# Mutating an antibody against a YdeI/OmpD-associated protein

The starting design is an antibody Fv whose heavy chain sits mainly against the target's helices, while its light chain covers the N-terminal stretch and a neighboring helix. The target is a YdeI/OmpD-associated family protein from Undibacterium, possibly a single domain of it.

Target: MKSKISGGLVHELPFDFARTLTEKDVINIWEELTPIGRNEFICWVEDAKQEKTRTKRIVRAVEELLDGKKRPCCWVGCIHRTDKKPSKWQQDVLMDKKPYKSGAK

Starting design: VH: QVQLQQSGAELAKPGASVNLSCKASGYTFTSYSMHWVKQRPGQGLEWIGYIIPELGLISYNQQFKDKATLTADKSSSTAYMQLSRLTYEDSSVYYCARGPYGRSSYGYEEGVWGTGTTVTVSS VL: DVLMTQIPLSLPVSLGDQASISCRSSQNLTYNNSIRFLEWYLQKPGQSPKLLIYKASNRASGVPDRFSGSGSGTDFTLKISRVEAEDLGVYYCFQELYTPLTFGSGTKLEIK

Predicted complex (target, then binder):
Amino acid sequence: MKSKISGGLVHELPFDFARTLTEKDVINIWEELTPIGRNEFICWVEDAKQEKTRTKRIVRAVEELLDGKKRPCCWVGCIHRTDKKPSKWQQDVLMDKKPYKSGAK
Amino acid sequence: QVQLQQSGAELAKPGASVNLSCKASGYTFTSYSMHWVKQRPGQGLEWIGYIIPELGLISYNQQFKDKATLTADKSSSTAYMQLSRLTYEDSSVYYCARGPYGRSSYGYEEGVWGTGTTVTVSS
Amino acid sequence: DVLMTQIPLSLPVSLGDQASISCRSSQNLTYNNSIRFLEWYLQKPGQSPKLLIYKASNRASGVPDRFSGSGSGTDFTLKISRVEAEDLGVYYCFQELYTPLTFGSGTKLEIK
């Protein structure tokens, strides 16, 4: 495995995600993403509460990368960025925990 | 009770193939990786590879990539290793061992290994 | 491949002694300045390996507190504060950061 694979803007790439990117041979696609793009996939994966959900998100991220996506399909966006303020939607849904509907998974 | 039940001893001739199995019980098979390890008599441990059943991911030690084939059957919670084109140097004990994937250290904390399968290659 | 060098290869002790086993890797085993991917195993004669320490310093379930792991980067140590008869066998370090995953050559802990 390559000793260092790029992370996101504010999130480091967790090892299980890095291992999966390597084993599925998508490192080149991953490195071509912007730091913001990588950050959104990492944040989405890290948001999972259960290990099984986390694993499914990692698998889905690889599928979306192979399908040409540059952002996770149904992610509302990282709230941990320090370079901009959360949008009203991010504030309402992720920080204030208001209900919302996302795309089907 | 978390357990890995390995298949019984194998006696094979040079050039043959054998299939080893490792049946998991007492935990969710698809939440962990499964590793395979070789140990020749009186010698140290060699890592063969792992499979992550939920992801269909397999990683091989390059020294074993043309010797071992790893598979898993999620419906039976069983990992398999086929050893092909056997030689006398393949005579060893082969272990399966549960490993983690994801952020959990659960698999490590329990340290679950099978009891090993002895393969003897003899003419 | 990451080379794992264990010292000593043989460690004769008396029961009750402190024992110390060193493991050096050819590569830094820390991921993101946080996780140290180094394990210690004990294999008693005729048995499968048993996990003692994971992530360099965490004891596995059921492992007595006389076992401790330490180290970072490329240098790691397993200590046994008071050796008991059940501690005799071969100890292996193992790195899980770089494929192929690699074991050290082993350290045999035995009675003087």

All structures and effects on binding here come from computation, not experiment. Numbering is sequential along each chain. Each step mutates the parent, the best design so far, whose contacts can shift between models.

## Heavy S59R + light N32D

What happens when two hydrogen-bonding residues become charged? Heavy S59 bonds to target E23, and light N32 to the backbone of target L13.

Predicted binding is reduced, and the parent stays. The variant cannot be placed reliably, so losing those bonds is only a possible cause.

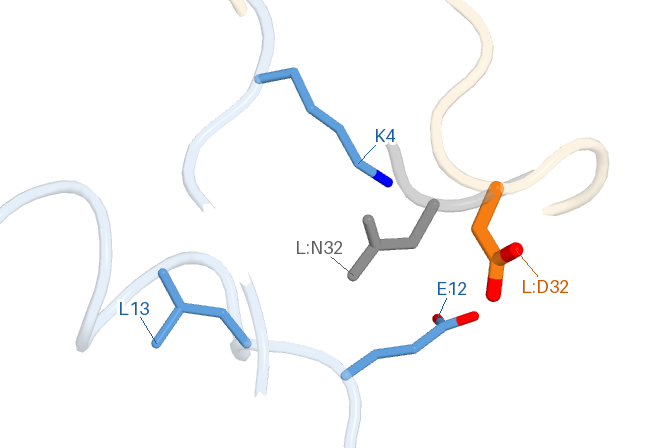
Light N32D overlaid on the parent's pose near target K4, E12 and L13, with the old side chain gray, the new one orange and target residues blue. Here and below, any dashes link polar atoms that lie close in one sampled model; a bond that most other predictions lack is treated as absent in the text.

## Heavy T28D + S31I + G102I, light F37L

Does changing mostly unengaged positions matter? Heavy T28 and S31 have no steady contact, heavy G102 grazes target D16 and E51, and light F37 rests on target F15.

The result is a predicted gain, and this becomes the parent. Heavy D28 forms a salt bridge with target K52, and heavy I31 packs against target E51, K52 and T55. Light L37 still meets F15, while heavy I102 finds no steady partner. The new grip around K52 plausibly outweighs contacts lost by heavy Y101, R103 and S104.

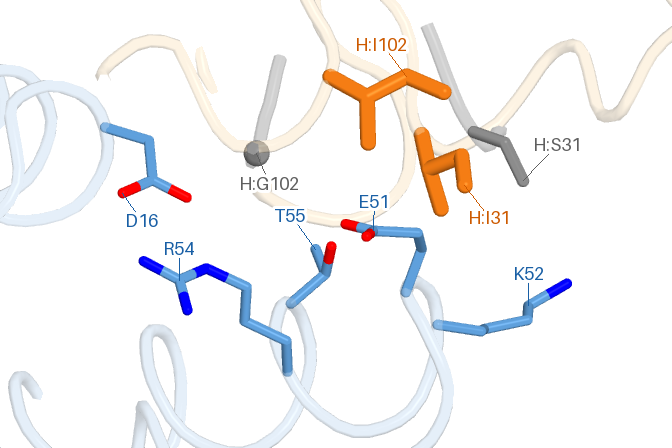
Heavy S31I + G102I with target D16, E51, K52, R54 and T55.

## Heavy D28Q + Y50N + L55T, light T99Y

Can these contacts take different side chains? Heavy D28 pairs with target K52, heavy Y50 brushes target R19 and E23, heavy L55 meets target K24 and T55, and light T99 hydrogen-bonds to E23.

The combination is expected to hurt and is dropped. Light Y99 keeps its bond and heavy T55 touches target V59, but heavy N50 loses contact and Q28 only skims K52. The missing salt bridge may contribute.

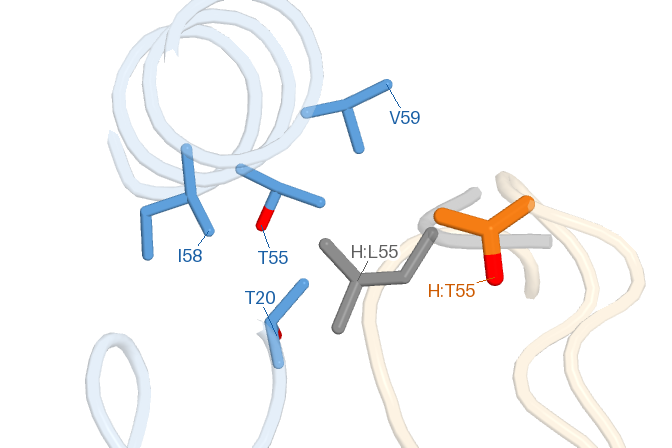
Heavy L55T with target T20, T55, I58 and V59.

## Heavy S59Y + S104A

How do these serines respond to replacement? Heavy S59 hydrogen-bonds to target E23, and S104 grazes target F15.

The pair is predicted to be deleterious, so the parent stands. Heavy Y59 packs on E23, with heavy Y50 taking over the hydrogen bond, and A104 changes little. Position 59 may prefer a small residue, since both bulky replacements accompany predicted losses.

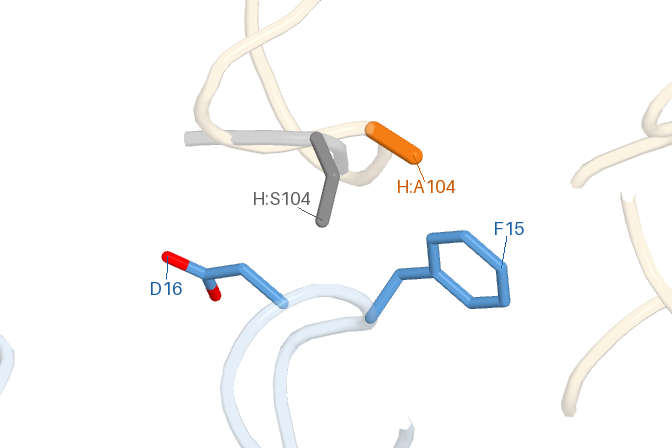
Heavy S104A with target F15 and D16.

## Heavy T30A + S33D

What comes of removing a hydroxyl and adding an acid? Heavy T30 hydrogen-bonds to target K52, while S33 has no steady partner.

Predicted binding is essentially unchanged, and neither mutation is kept. Heavy D33 forms a salt bridge with target R19, and A30 lets go of K52. The effects may cancel, or both may be small.

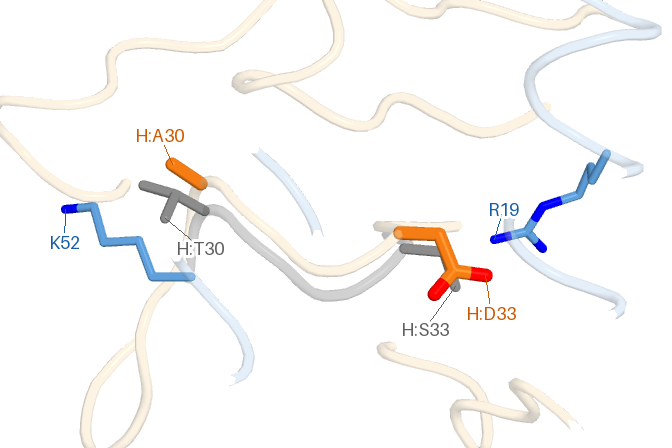
Heavy T30A + S33D with target R19 and K52.

## Heavy L55I + I102G, light E96N + L101P

How much does shape matter here? Heavy L55 packs on target T55 and bonds through its backbone to target K24. Light E96 brushes target F15 and R19; heavy I102 and light L101 lack steady contacts.

The set is predicted to be neutral, and the parent remains. Heavy I55 reaches target V59 and light N96 hydrogen-bonds to R19, perhaps offsetting bonds lost by heavy T30 and G56. Restoring glycine at heavy 102 without apparent cost suggests that isoleucine is not essential there.

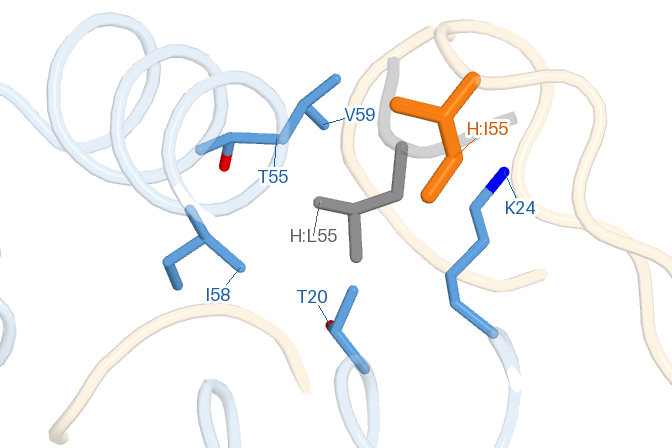
Heavy L55I with target T20, K24, T55, I58 and V59.

## Heavy S33D + light S34V

What does the aspartate do when heavy T30 is retained? Neither serine touches the target steadily.

Predicted binding is again unchanged, so the parent is kept. Heavy D33 pairs with target R19, and light V34 grazes target E12. Heavy E109 now lies near target E51, and that repulsion could offset the bridge.

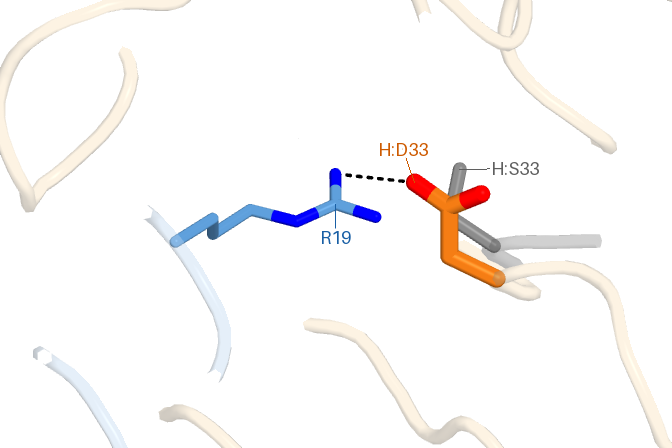
Heavy S33D with target R19.

## Heavy S105T, light N32F + L97F

What do aromatic rings do beside the target's N-terminus? Light N32 shares a backbone hydrogen bond with target S3, light L97 packs on S3, and heavy S105 is unengaged.

This step is expected to reduce affinity and is discarded. Light F32 lies against target E12 without the backbone bond, light F97 meets target M1 and F15, and heavy T105 skims target E51. Added packing may be a poor substitute for that bond.

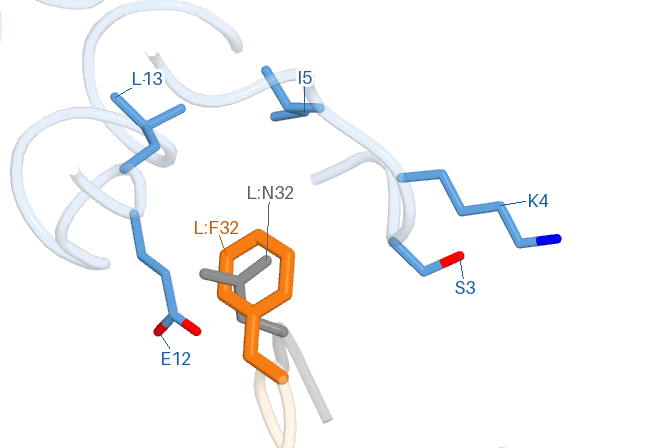
Light N32F with target S3, K4, I5, E12 and L13.

## Light Y31S + Y98L

Can smaller residues replace these tyrosines? Light Y31 packs against target M1, S3, F15 and A18 and hydrogen-bonds to the backbone of target L13. Light Y98 rests on M1.

A large predicted loss follows, leaving the parent in place. No dependable pose emerges. Y31 is the likelier cause, because serine can match neither its surface nor its reach.

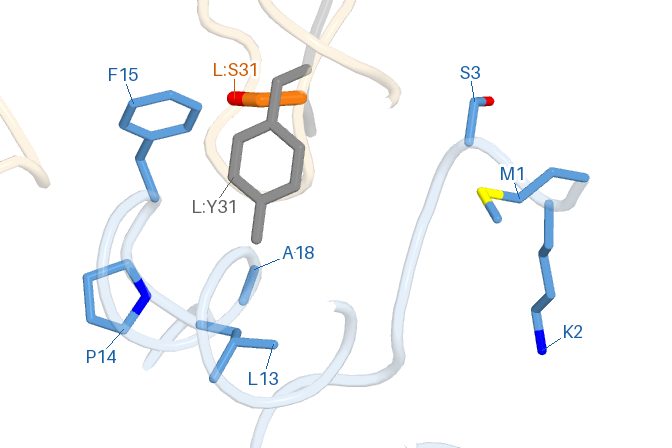
Light Y31S with target M1, K2, S3, L13, P14, F15 and A18.

## Heavy L55P + L57F, light L37V

Are these leucines replaceable? Heavy L55 contacts target K24 and T55, heavy L57 packs on target E23, and light L37 on target F15.

The exchange is predicted to be neutral and is not adopted. Heavy F57 and light V37 keep the same partners, while heavy P55 only brushes K24. These sites seem to tolerate varied nonpolar shapes.

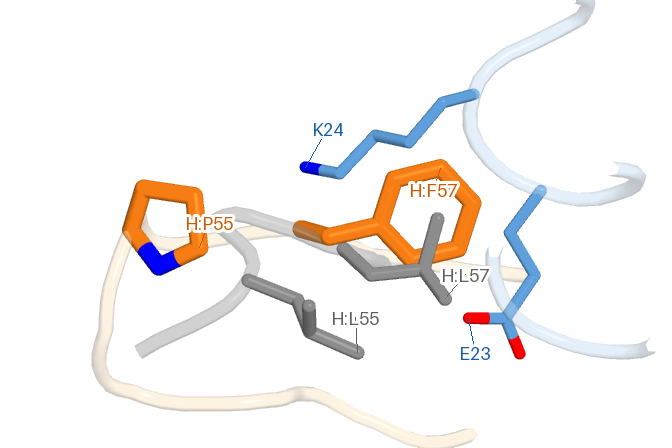
Heavy L55P + L57F near target E23 and K24, with the parent overlaid on the new pose.

## Heavy E109T + light R36I

Can charges without steady target contacts affect the result? Both heavy E109 and light R36 are of this kind.

The pair is expected to enhance affinity and is carried forward. Neither new residue engages the target, although heavy L55 gains packing on target T20. Direct contacts do not explain the outcome; removing an acid that sometimes approaches target E51 is one possibility.

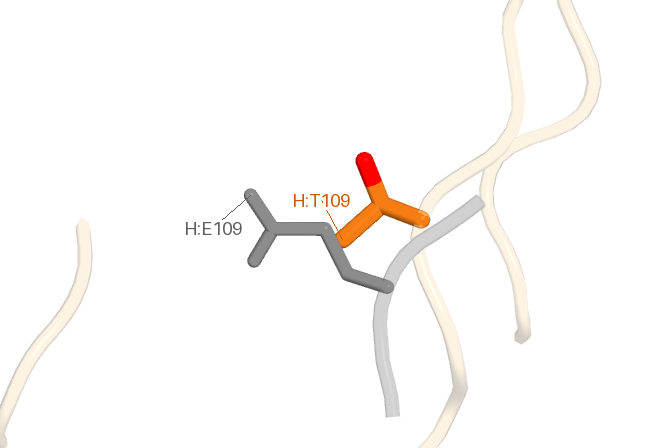
Heavy E109T, with no target residue close enough to draw.

## Heavy E54Y + L55S + I102R, light N32F

What follows from changing both chains' contacts together? Heavy E54 forms a salt bridge with target K52, heavy L55 packs on target T20, T55 and V59, and heavy I102 on target F15. Light N32 bonds to the backbone of target S3 and I5.

Predicted binding is sharply reduced, and the parent stays. Without a trustworthy pose, blame cannot be assigned, though charge pairing, nonpolar packing and hydrogen bonding are all put at risk.

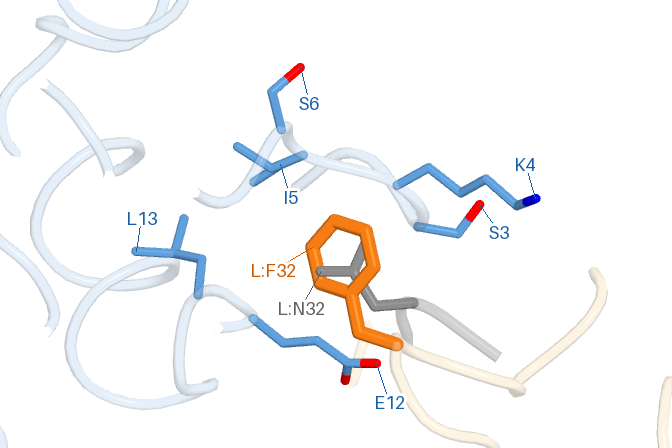
Light N32F overlaid on the parent's pose near target S3, K4, I5, S6, E12 and L13.

## Heavy S33D + I52H

How does the aspartate fare alongside a histidine? Neither heavy S33 nor I52 has a steady contact.

This pairing is expected to help and becomes the parent. Heavy D33 bridges to target R19, which light E96 releases, and heavy H52 grazes R19 and target T55. Heavy Y50 gains packing on R19, and heavy E54 pairs with target K56. Since earlier S33D combinations are predicted to be neutral, the benefit may depend on H52 or the newer parent.

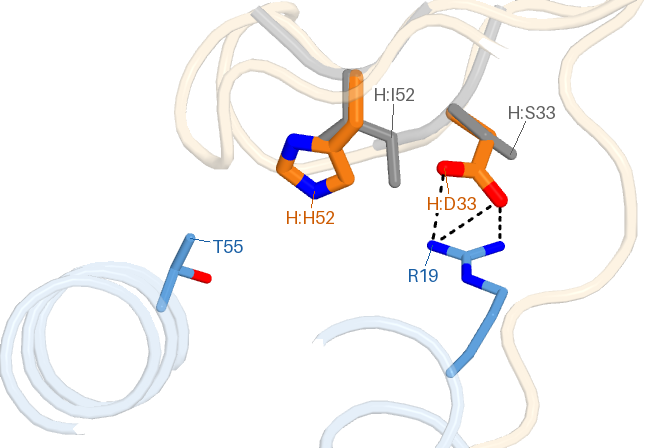
Heavy S33D + I52H with target R19 and T55.

## Heavy T30W + Y50K

What do tryptophan and lysine bring? Heavy T30 hydrogen-bonds to target K52, and heavy Y50 both bonds to and packs on target R19.

They bring a predicted loss and are not retained. Heavy W30 packs on target K52 and K56. Heavy K50 pairs with target E23 but sits near the positive R19, and heavy D33 loses its bridge. Disrupting the contacts around R19 probably costs more than the new pairing returns.

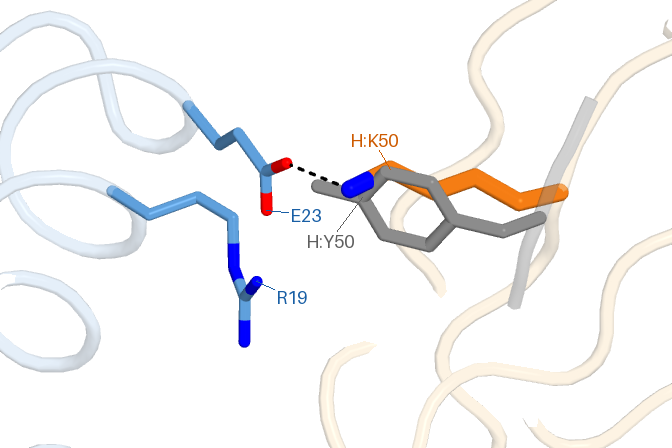
Heavy Y50K with target R19 and E23.

## Heavy I102R + light L97G

Do glancing contacts leave room for change? Heavy I102 brushes target F15 and D16, and light L97 skims target M1, S3 and F15.

The step is predicted to be strongly deleterious, so the parent holds. Heavy R102 packs on target E51, and light G97 makes a backbone bond with M1. However, heavy Y101 loses its hydrogen bond to D16, and heavy R103 its backbone bond to F15, suggesting that the CDR-H3 loop is displaced.

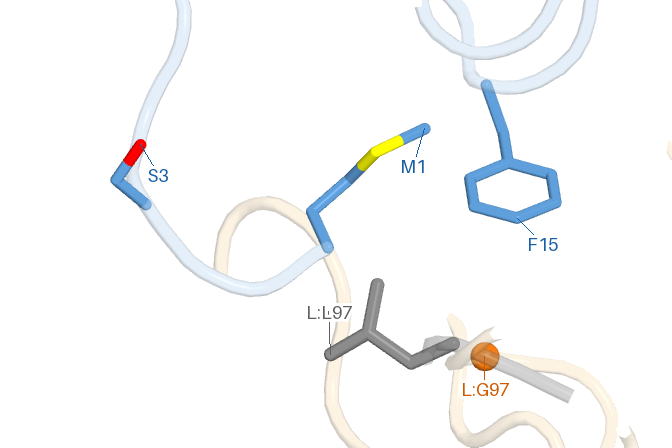
Light L97G with target M1, S3 and F15.

## Heavy R103Q, light I35L + E96Q

What happens when an arginine amid mixed charges becomes glutamine? Heavy R103 pairs with target E51 and bonds to the backbone of target F15, but lies against the positive target R54. Light I35 and E96 graze F15.

Predicted binding is improved, and the mutations are kept. Heavy Q103 hydrogen-bonds to E51 and to the backbone of target F15 and D16, still packing on R54. Light L35 settles onto F15, while light Q96 only brushes it. Relieved repulsion and closer packing may both contribute.

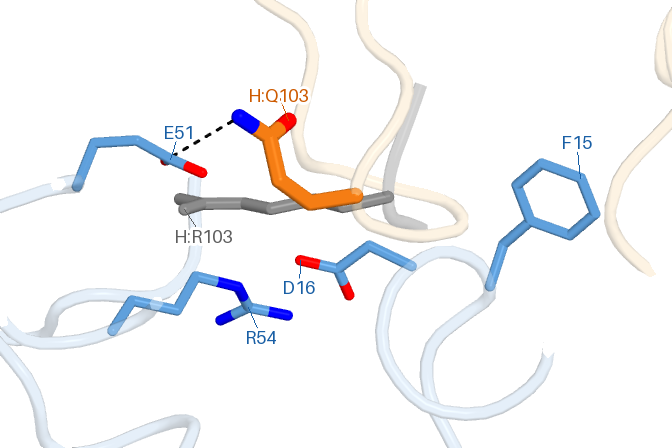
Heavy R103Q with target F15, D16, E51 and R54.

## The resulting design

This last variant is the best overall, with a confidently modelled interface and a large predicted gain over the start. It carries heavy T28D + S31I + S33D + I52H + G102I + R103Q + E109T and light I35L + R36I + F37L + E96Q.

Final design: VH: QVQLQQSGAELAKPGASVNLSCKASGYDFTIYDMHWVKQRPGQGLEWIGYIHPELGLISYNQQFKDKATLTADKSSSTAYMQLSRLTYEDSSVYYCARGPYIQSSYGYTEGVWGTGTTVTVSS VL: DVLMTQIPLSLPVSLGDQASISCRSSQNLTYNNSLILLEWYLQKPGQSPKLLIYKASNRASGVPDRFSGSGSGTDFTLKISRVEAEDLGVYYCFQQLYTPLTFGSGTKLEIK

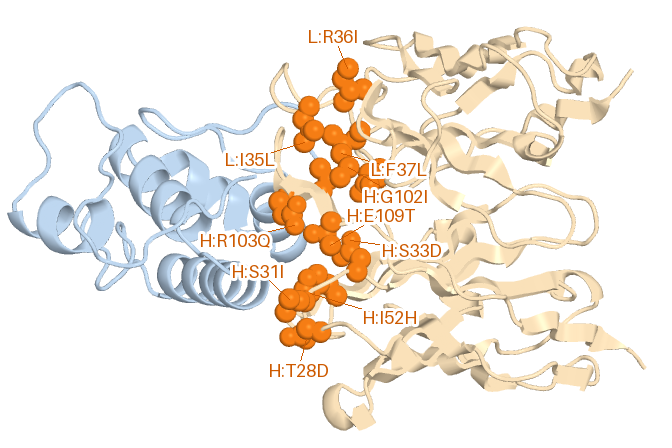
The final complex, with the target pale blue, the binder pale orange and side chains that differ from the start as orange spheres.

## What does this target want from a binder?

The predictions favor nonpolar cover for target F15, supplied by light Y31, L35 and L37, together with hydrogen bonds from light Y31 and N32 to the target's N-terminal backbone. Target R19 suits an acid at heavy 33 alongside tyrosine at heavy 50. Around target T55, the models favor nonpolar residues at heavy 31 and 55, with heavy L57 covering target E23 and K24. Between target E51 and R54, they favor a neutral hydrogen-bonding residue such as heavy Q103.

Predicted losses argue against shrinking light Y31 or L97, replacing light N32 or heavy Y50, enlarging heavy S59, and placing polar residues at heavy 55 or arginine at heavy 102. Because every step combines mutations, each of these preferences remains an inference.